# Substitutions in an antibody Fv designed against TerB

The target was tellurite resistance protein TerB: MEDTDLVASLIPAIEQQLESPETPFVKKTYERLMKDEETDEEDVLYMMAICLADESNRMFIDKRDFDIARYKELLDALPEIPQG

The starting antibody Fv, numbered sequentially along each chain, was: VH: EVQLLESGGGLVQPGGSLRLSCAASGFTFSKNFMSWVRQAPGKGLEWVSSILAKIGFTYYADSVKGRFTISRDNSKNTLYLQMNSLRAEDTAVYYCARFTKRYNNDPKFSNVWGQGTTVTVSS VL: QAVLTQPASLSASPGASASLTCTLRSGLNVGGYHIYWYQQKPGSPPQYLLRYYSDSNKQQGSGVPSRFSGSKDASANAGILLISGLQSEDEADYYCMITHNMKYVFGGGTKLTVL

Structure prediction before any mutation:
Amino acid sequence: MEDTDLVASLIPAIEQQLESPETPFVKKTYERLMKDEETDEEDVLYMMAICLADESNRMFIDKRDFDIARYKELLDALPEIPQG
Amino acid sequence: EVQLLESGGGLVQPGGSLRLSCAASGFTFSKNFMSWVRQAPGKGLEWVSSILAKIGFTYYADSVKGRFTISRDNSKNTLYLQMNSLRAEDTAVYYCARFTKRYNNDPKFSNVWGQGTTVTVSS
Amino acid sequence: QAVLTQPASLSASPGASASLTCTLRSGLNVGGYHIYWYQQKPGSPPQYLLRYYSDSNKQQGSGVPSRFSGSKDASANAGILLISGLQSEDEADYYCMITHNMKYVFGGGTKLTVL
């Protein structure tokens, strides 16, 4: 049965972005957090998925396009988690 | 050398409880996502539970949700599995595991399994 | 429906190749998953063989011979473990695994017999 952790369900999208030349800032965030945060990859991917979930939710609520600049700002603030 | 050593298995009646331990050495335990995997006699591998290193969120297979609790004590480099309301189908060898990273291929973070500890649930 | 499906058994001759499949259920796309492979011999814990996502993102387990390799068959929606130059010690159970939404799922396993 599919789990109900909506943040975890966005991890595949983060993984696609890590492999994409179109989103180099995602890989840079991953590399920064792995170096600075001294935590496991799963924690880093989960924190990045929280940022994606936050911007995706705002896109839906505000009925606007996905804001790449805001997404990058959320990632740049990690490990500080968006307050929702 | 990276090692995982499980303990706490034994014979228990249905409805009973056991607590499994996994002692870790040779790596920084507190920084690693950790998992339990089980294998019933003559059956395949089944993931049971995992715990995040820093955030501490826990994840469970549907078959054990509400009955099993994964936890860790970073000061003791030990992973735990509290098993309550045990059923005959929980009979298995229980392995502690650290799975390899997906985006960091340093060999020191390679996948590690313990030797397993046996849980038998029988009347 | 099982998330990962593996054939229960496979036989191949020494020196030949064996191709072990790990098929994802409808609704999942193999292209988005890291496919892990494990070997298990009777009485022993599983041993990690390799992980495959793409040719640029894969990992061979420590000490695992290069005759073990991973790939994907997109048309079959499957991960593939290829064992070339089969040897008698390759006779074992083989499991695939994926991680999906922080949960881990194993296939049912394939018993490889080397005849």
């Amino acid at each position: 049965m599919e789990d109900t952790d909506l943040v975890a369900s966005l991890i595949p999208a983060i993984e696609q972005q890590l492999e994409s030349p179109e989103t180099p800032f995602v890989k840079k965030t991953y590399e920064r957090l792995m170096k600075d945060e001294e935590t496991d990859e799963e924690d880093v991917l989960y924190m990045m998925a929280i940022c994606l979930a936050d911007e995706s939710n705002r896109m839906f609520i505000d009925k606007r396009d996905f804001d790449i600049a805001r997404y990058k700002e959320l990632l740049d603030a990690l490990p500080e988690i968006p307050q929702g | 050398e990276v090692q995982l050593l499980e303990s706490g298995g034994g014979l228990v009646q249905p409805g009973g409880s056991l607590r499994l331990s996994c002692a870790a050495s040779g790596f920084t335990f507190s920084k690693n996502f950790m998992s339990w995997v089980r294998q019933a006699p003559g059956k395949g591998l089944e993931w049971v539970s995992s715990i995040l290193a820093k955030i501490g969120f826990t994840y469970y297979a549907d078959s054990v949700k509400g009955r099993f609790t994964i936890s860790r004590d970073n000061s003791k480099n030990t992973l735990y599995l509290q098993m309550n309301s045990l059923r005959a189908e929980d009979t298995a060898v229980y392995y502690c595991a650290r799975f390899t990273k997906r985006y960091n291929n340093d060999p020191k973070f390679s996948n590690v399994w313990g030797q397993g500890t046996t849980v038998t649930v029988s009347s | 429906q099982a998330v990962l499906t593996q054939p229960a058994s496979l036989s191949a001759s020494p020196g030949a190749s064996a191709s072990l499949t790990c098929t994802l259920r409808s609704g999942l796309n193999v292209g988005g998953y890291h496919i892990y492979w494990y070997q298990q011999k009777p009485g022993s814990p599983p041993q990690y063989l390799l992980r495959y996502y793409s040719d640029s993102n894969k990992q061979q387990g420590s000490g695992v011979p290069s005759r073990f390799s991973g790939s994907k068959d997109a048309s079959a929606n499957a991960g593939i473990l290829l064992i070339s130059g089969l040897q008698s010690e390759d006779e074992a159970d083989y499991y695939c695994m994926i991680t999906h939404n922080m949960k881990y799922v194993f296939g049912g396993g394939t018993k490889l017999t080397v005849l």

All structures here were modelled, so every effect on binding is a prediction and not a measurement.

Mutant 1. Changing heavy-chain lysine 54 to phenylalanine and light-chain histidine 100 to glutamine gave lower predicted affinity than the running best, here the starting design. Lys54, in CDR-H2, had rested against target Asp43 and hydrogen-bonded to it through the backbone, while His100, in CDR-L3, only grazed target Glu2. The mutant could not be placed reliably on TerB, and neither substitution could be blamed alone.

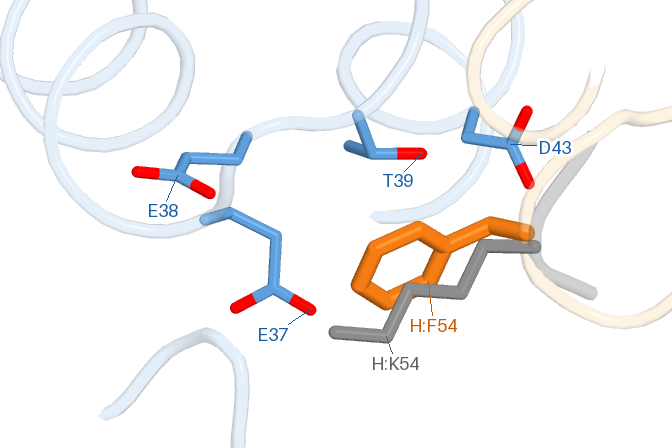
Heavy-chain lysine 54 (gray) to phenylalanine (orange), overlaid on the earlier pose, with target Glu37, Glu38, Thr39 and Asp43 in blue. Only one of the repeated predictions is pictured each time, with dashes for its possible hydrogen bonds; the discussion ignores those that don't recur across predictions.

Mutant 2. Light-chain asparagine 57 to aspartate, with light-chain histidine 100 to glutamine: predicted binding deteriorated versus the running best. Asn57, in CDR-L2, had hydrogen-bonded to target Glu19. An aspartate there might repel the glutamate, but the modelled complex was uncertain, and Gln100 may also have contributed.

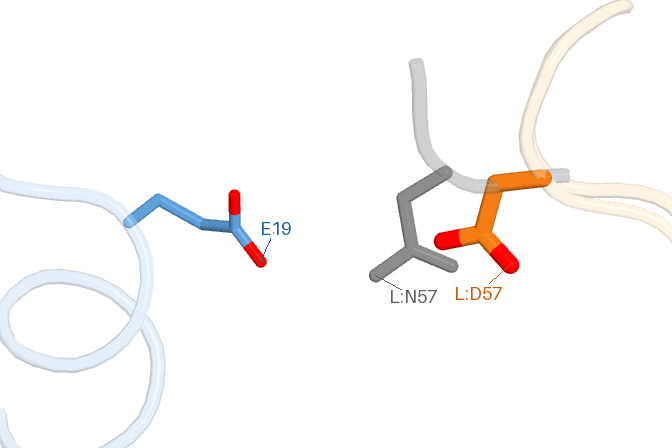
Light-chain asparagine 57 to aspartate, beside target Glu19.

Mutant 3. After heavy-chain lysine 54 to histidine and light-chain methionine 102 to asparagine, predicted affinity was much lower. Met102, in CDR-L3, had lain against target Ala8, Ile11 and Tyr46. A short, polar asparagine probably suited that greasy patch poorly, although with two substitutions and no dependable structure the cause stayed open.

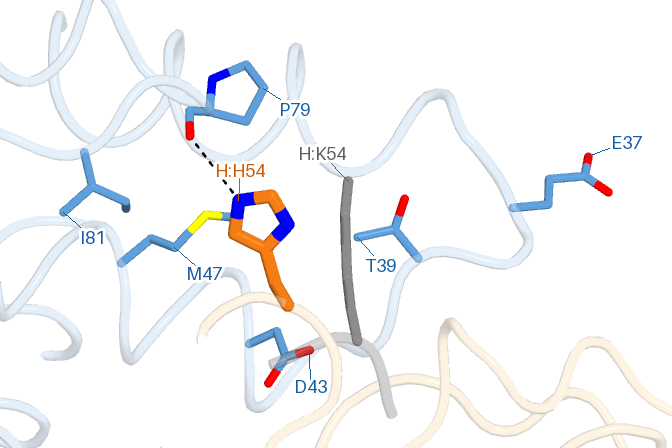
Heavy-chain lysine 54 to histidine, with target residues including Glu37, Thr39, Asp43 and Met47.

Mutant 4. The variant combining heavy-chain arginine 102 to tryptophan and light-chain asparagine 57 to lysine had far lower computed affinity than the running best. Arg102, in CDR-H3, had formed salt bridges with target Glu15 and Glu42 and a backbone hydrogen bond to Glu41, while Asn57 had bonded to target Glu19. No convincing binding arrangement emerged. A bulky, neutral ring among those acids was a plausible cause, though the lysine's effect could not be separated.

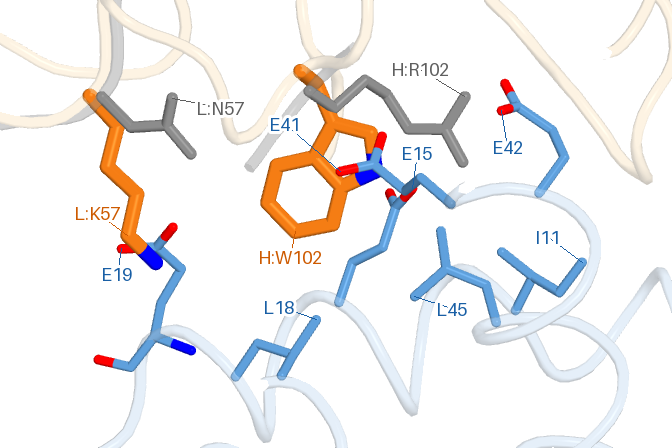
Heavy-chain arginine 102 to tryptophan and light-chain asparagine 57 to lysine, overlaid on the earlier pose near target Glu15, Glu19, Glu41 and Glu42.

Mutant 5. Heavy-chain arginine 102 to lysine: predicted binding improved, making this the running best. Lysine kept the salt bridge to target Glu15 and the backbone bond to Glu41 but let go of Glu42, which paired with heavy-chain Lys101 instead. Heavy-chain Asn104 gained a backbone bond to target Glu41, while light-chain Met102 and Tyr104 lost their contact with target Ala8 and bond to Glu42, respectively. The slimmer cation may have let the loop settle better against the acids.

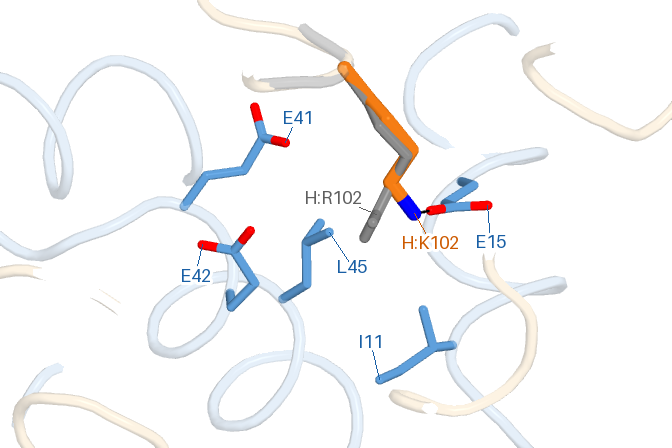
Heavy-chain arginine 102 to lysine, among target Ile11, Glu15, Glu41, Glu42 and Leu45.

Mutant 6. After heavy-chain lysine 101 to glutamine and light-chain tyrosine 104 to glutamate, expected affinity was lower. In CDR-H3, Gln101 replaced salt bridges to target Asp40 and Glu42 with a hydrogen bond to Asp40. In CDR-L3, Tyr104 had brushed target Glu42, whereas Glu104 found no lasting partner. Heavy-chain Lys31 also shifted its contacts, losing a salt bridge to target Glu38. Adding an acid near this acidic surface may have hurt, but neither substitution was tested alone.

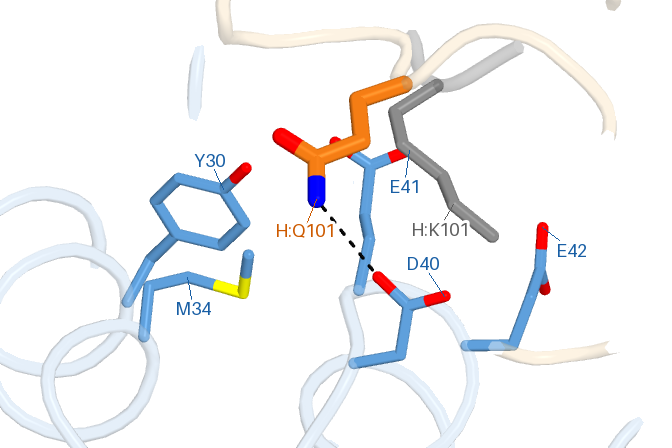
Heavy-chain lysine 101 to glutamine, near target Asp40, Glu41 and Glu42.

Mutant 7. Changing heavy-chain leucine 52 to asparagine left predicted affinity far below the running best. This CDR-H2 leucine had nestled against target Glu42, Asp43 and Tyr46. The mutant gave no trustworthy complex, but the result suggested a need for nonpolar packing here. Even acidic residues have carbon stems that a leucine can lean on.

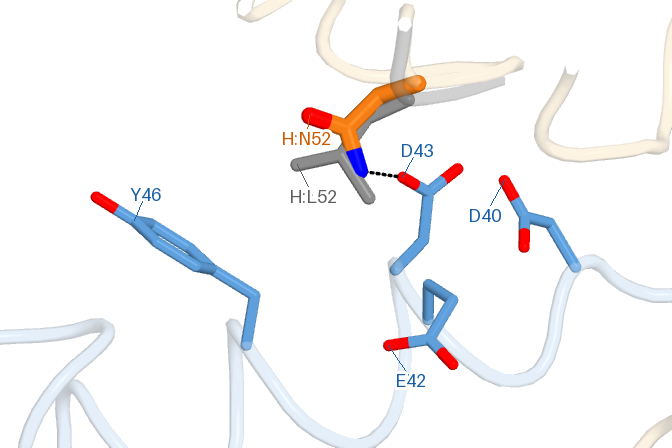
Heavy-chain leucine 52 to asparagine, with target Asp40, Glu42, Asp43 and Tyr46.

Mutant 8. Light-chain histidine 100 to tyrosine: modelled binding held about steady, and the substitution was not kept. The histidine had only skimmed target Pro12, and the tyrosine made no persistent contact. Heavy-chain Lys101 lost its packing against target Glu42, at little apparent cost. Neither ring seemed to contribute much from light-chain position 100.

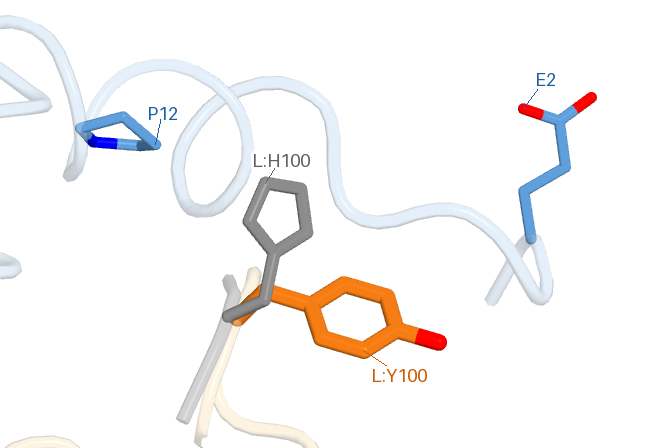
Light-chain histidine 100 to tyrosine, near target Glu2 and Pro12.

Mutant 9. After heavy-chain tyrosine 103 to leucine and light-chain methionine 102 to serine, predicted affinity fell sharply. Tyr103, in CDR-H3, had spread across target Glu15, Leu18, Tyr30 and Glu41. Leucine reached only the last two and lost the backbone bond to Tyr30. Serine gave up methionine's packing against target Ile11, Glu42 and Tyr46, and heavy-chain Tyr59 and Lys101 lost their bonds to target Asp5 and Glu42, respectively. Both smaller side chains covered less of the target, so either or both could have caused the drop.

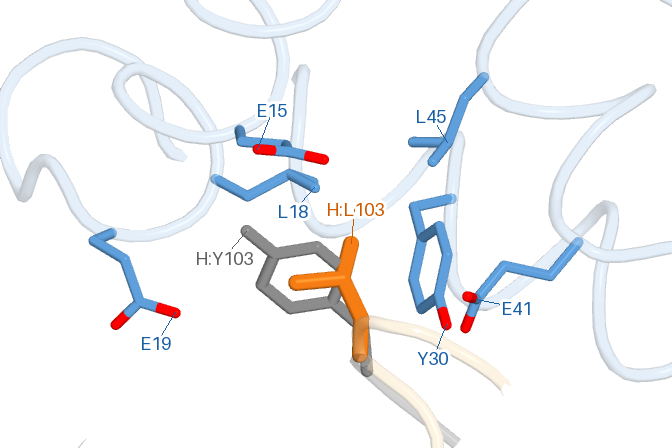
Heavy-chain tyrosine 103 to leucine, with target residues including Glu15, Leu18, Tyr30 and Glu41.

Mutant 10. The heavy-chain isoleucine 55 to glycine variant had much lower computed affinity than the running best. Ile55, in CDR-H2, had pressed against target Tyr46 and made a backbone hydrogen bond to Asp43. Glycine held neither contact, and heavy-chain Lys31 lost its salt bridge to target Glu38. Removing the side chain probably loosened the loop as well as costing the packing.

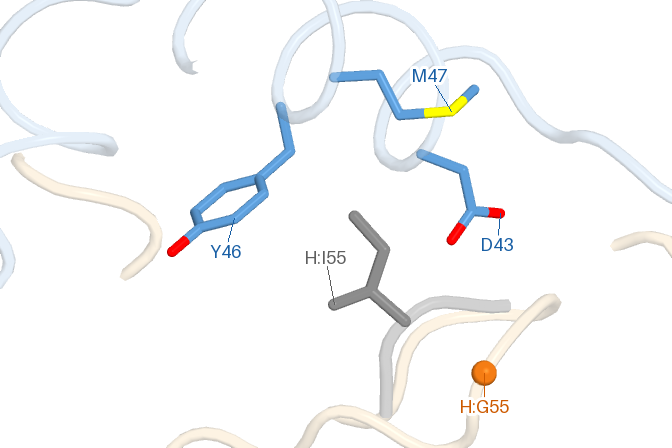
Heavy-chain isoleucine 55 to glycine, beside target Asp43, Tyr46 and Met47.

Mutant 11. Heavy-chain tyrosine 103 to lysine: predicted binding deteriorated severely versus the running best, and the model settled on no clear placement. A positive charge might look attractive beside target Glu15 and Glu41, but the tyrosine had also covered target Leu18 and Tyr30. This single substitution suggested that a broad ring mattered more here than a complementary charge.

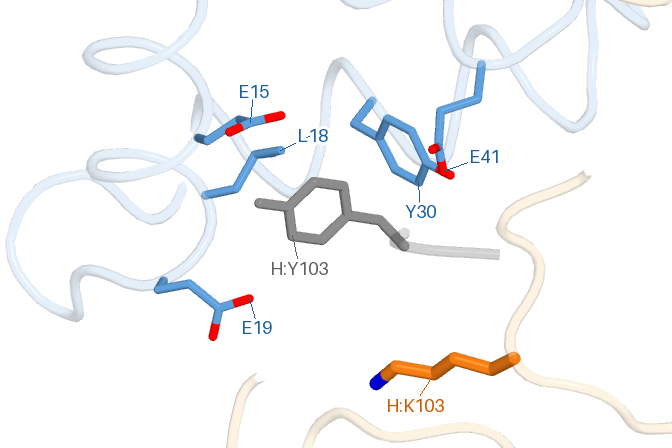
Heavy-chain tyrosine 103 to lysine, overlaid on the earlier pose with target Glu15, Leu18, Glu19, Tyr30 and Glu41.

Mutant 12. After heavy-chain isoleucine 55 to methionine and heavy-chain lysine 101 to histidine, predicted affinity was higher, and both were carried forward. Met55 preserved the contacts with target Asp43 and Tyr46. His101 stayed against target Glu41 and traded the salt bridges to Asp40 and Glu42 for a hydrogen bond to Asp40, much as glutamine had. Target Asp40 also gained a backbone bond with heavy-chain Lys31 and packing from heavy-chain Phe33. Those salt bridges therefore seemed dispensable, although the gain could only be credited to the pair.

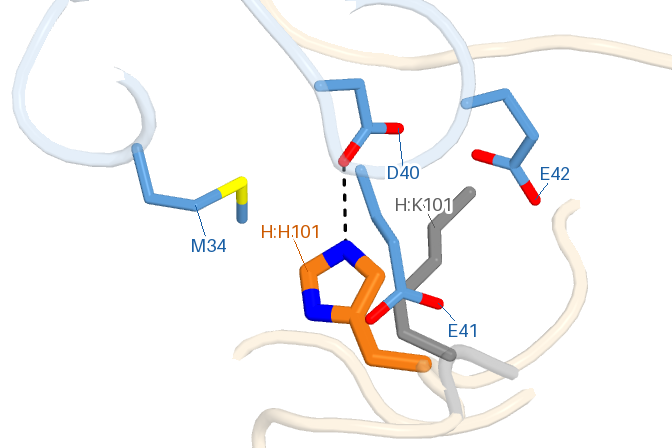
Heavy-chain lysine 101 to histidine, near target Met34, Asp40, Glu41 and Glu42.

Mutant 13. Changing heavy-chain leucine 52 to arginine gave far lower expected affinity than the running best. Where leucine had leaned on target Glu42 and Asp43, arginine bonded to the Glu42 backbone, formed a salt bridge with Asp43 and touched Tyr46. These favorable-looking contacts did not explain the drop. However, heavy-chain Met55 lost its backbone bond to target Asp43, and light-chain Met102 lost contact with target Glu42. As with asparagine, a polar replacement may have spoiled a snug nonpolar fit.

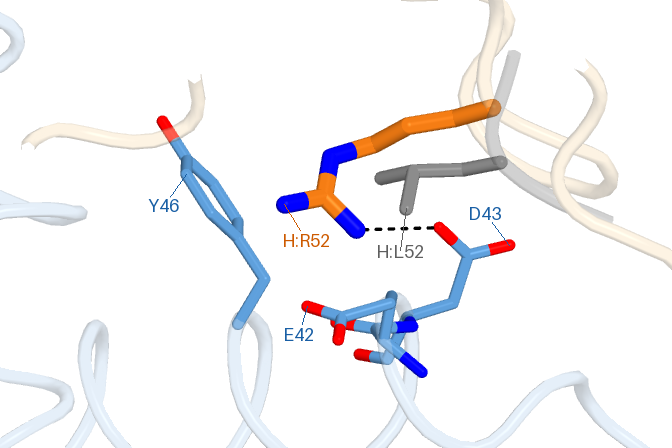
Heavy-chain leucine 52 to arginine, with target Glu42, Asp43 and Tyr46.

Mutant 14. Heavy-chain tyrosine 59 to phenylalanine: modelled binding improved, giving a new running best. This CDR-H2 tyrosine had hydrogen-bonded to target Asp5 in the starting design, but by now made only glancing contact with Asp5 and Tyr46. Phenylalanine packed against target Tyr46, though heavy-chain Lys31 lost its backbone bond to target Asp40. Dropping an underused hydroxyl probably let the two rings sit together more comfortably.

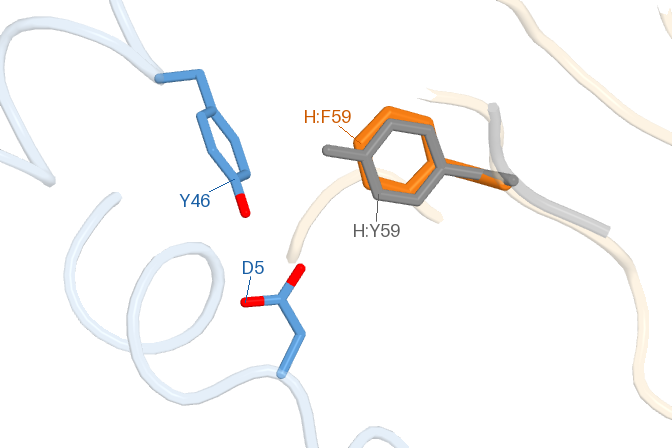
Heavy-chain tyrosine 59 to phenylalanine, near target Asp5 and Tyr46.

Mutant 15. After light-chain tyrosine 53 to arginine, predicted affinity was about the same, and the running best stood. In CDR-L2, packing against target Glu19 gave way to salt bridges with Glu15 and Glu19. Target Glu19 also gained a hydrogen bond from heavy-chain Tyr103 and lost one from light-chain Asn57. The new ion pairs may merely have repaid the lost contacts and the cost of stripping water from the charges.

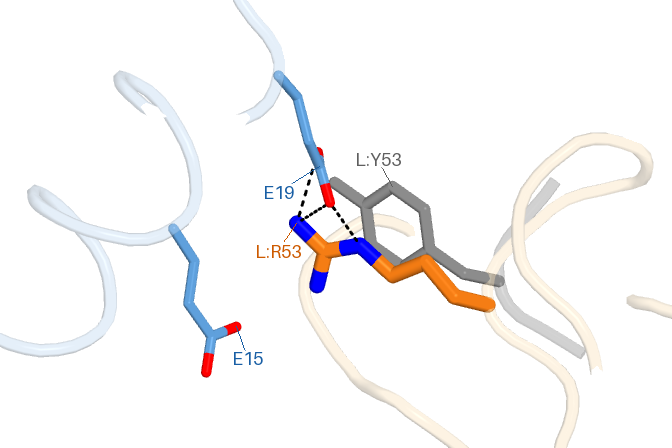
Light-chain tyrosine 53 to arginine, beside target Glu15 and Glu19.

The best design overall was mutant 14, predicted to bind far better than the start. It carried four heavy-chain substitutions: isoleucine 55 to methionine, tyrosine 59 to phenylalanine, lysine 101 to histidine and arginine 102 to lysine.

Its sequence was: VH: EVQLLESGGGLVQPGGSLRLSCAASGFTFSKNFMSWVRQAPGKGLEWVSSILAKMGFTFYADSVKGRFTISRDNSKNTLYLQMNSLRAEDTAVYYCARFTHKYNNDPKFSNVWGQGTTVTVSS VL: QAVLTQPASLSASPGASASLTCTLRSGLNVGGYHIYWYQQKPGSPPQYLLRYYSDSNKQQGSGVPSRFSGSKDASANAGILLISGLQSEDEADYYCMITHNMKYVFGGGTKLTVL

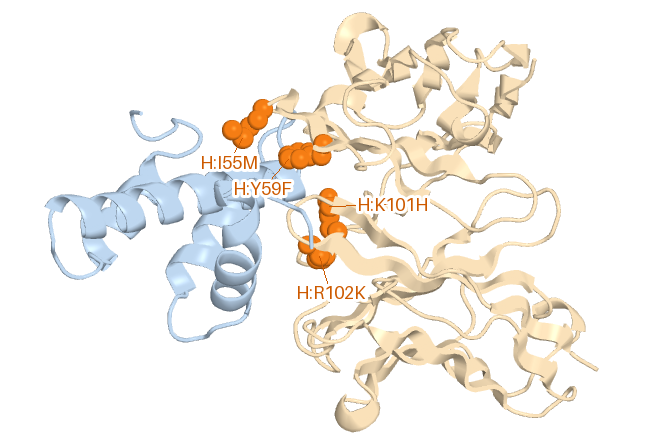
The whole final complex, with TerB in pale blue, the antibody in pale orange and side chains that differ from the start as orange spheres.

Although this face of TerB was rich in acids, the predictions favored good packing over extra charge. On the heavy chain, that meant nonpolar side chains around target Tyr46, namely Leu52, Met55 and Phe59 alongside the unvaried Phe57, with the CDR-H2 backbone bonded to target Asp43. In CDR-H3, they favored the ring of Tyr103 across target Leu18 and Tyr30, and Lys102 paired with target Glu15. A hydrogen bond from heavy-chain His101 to target Asp40 sufficed, at least together with Met55. Light-chain Met102 looked worth keeping against target Ile11 and Tyr46, though it was only changed in double mutants.

The predictions argued against polar or charged residues at heavy-chain 52, glycine at heavy-chain 55 and loss of the ring at heavy-chain 103. More tentatively, they disfavored a bulky neutral residue at heavy-chain 102 and new acids facing target Glu19 or Glu42. Added salt bridges brought no predicted gain where they replaced a well-packed side chain.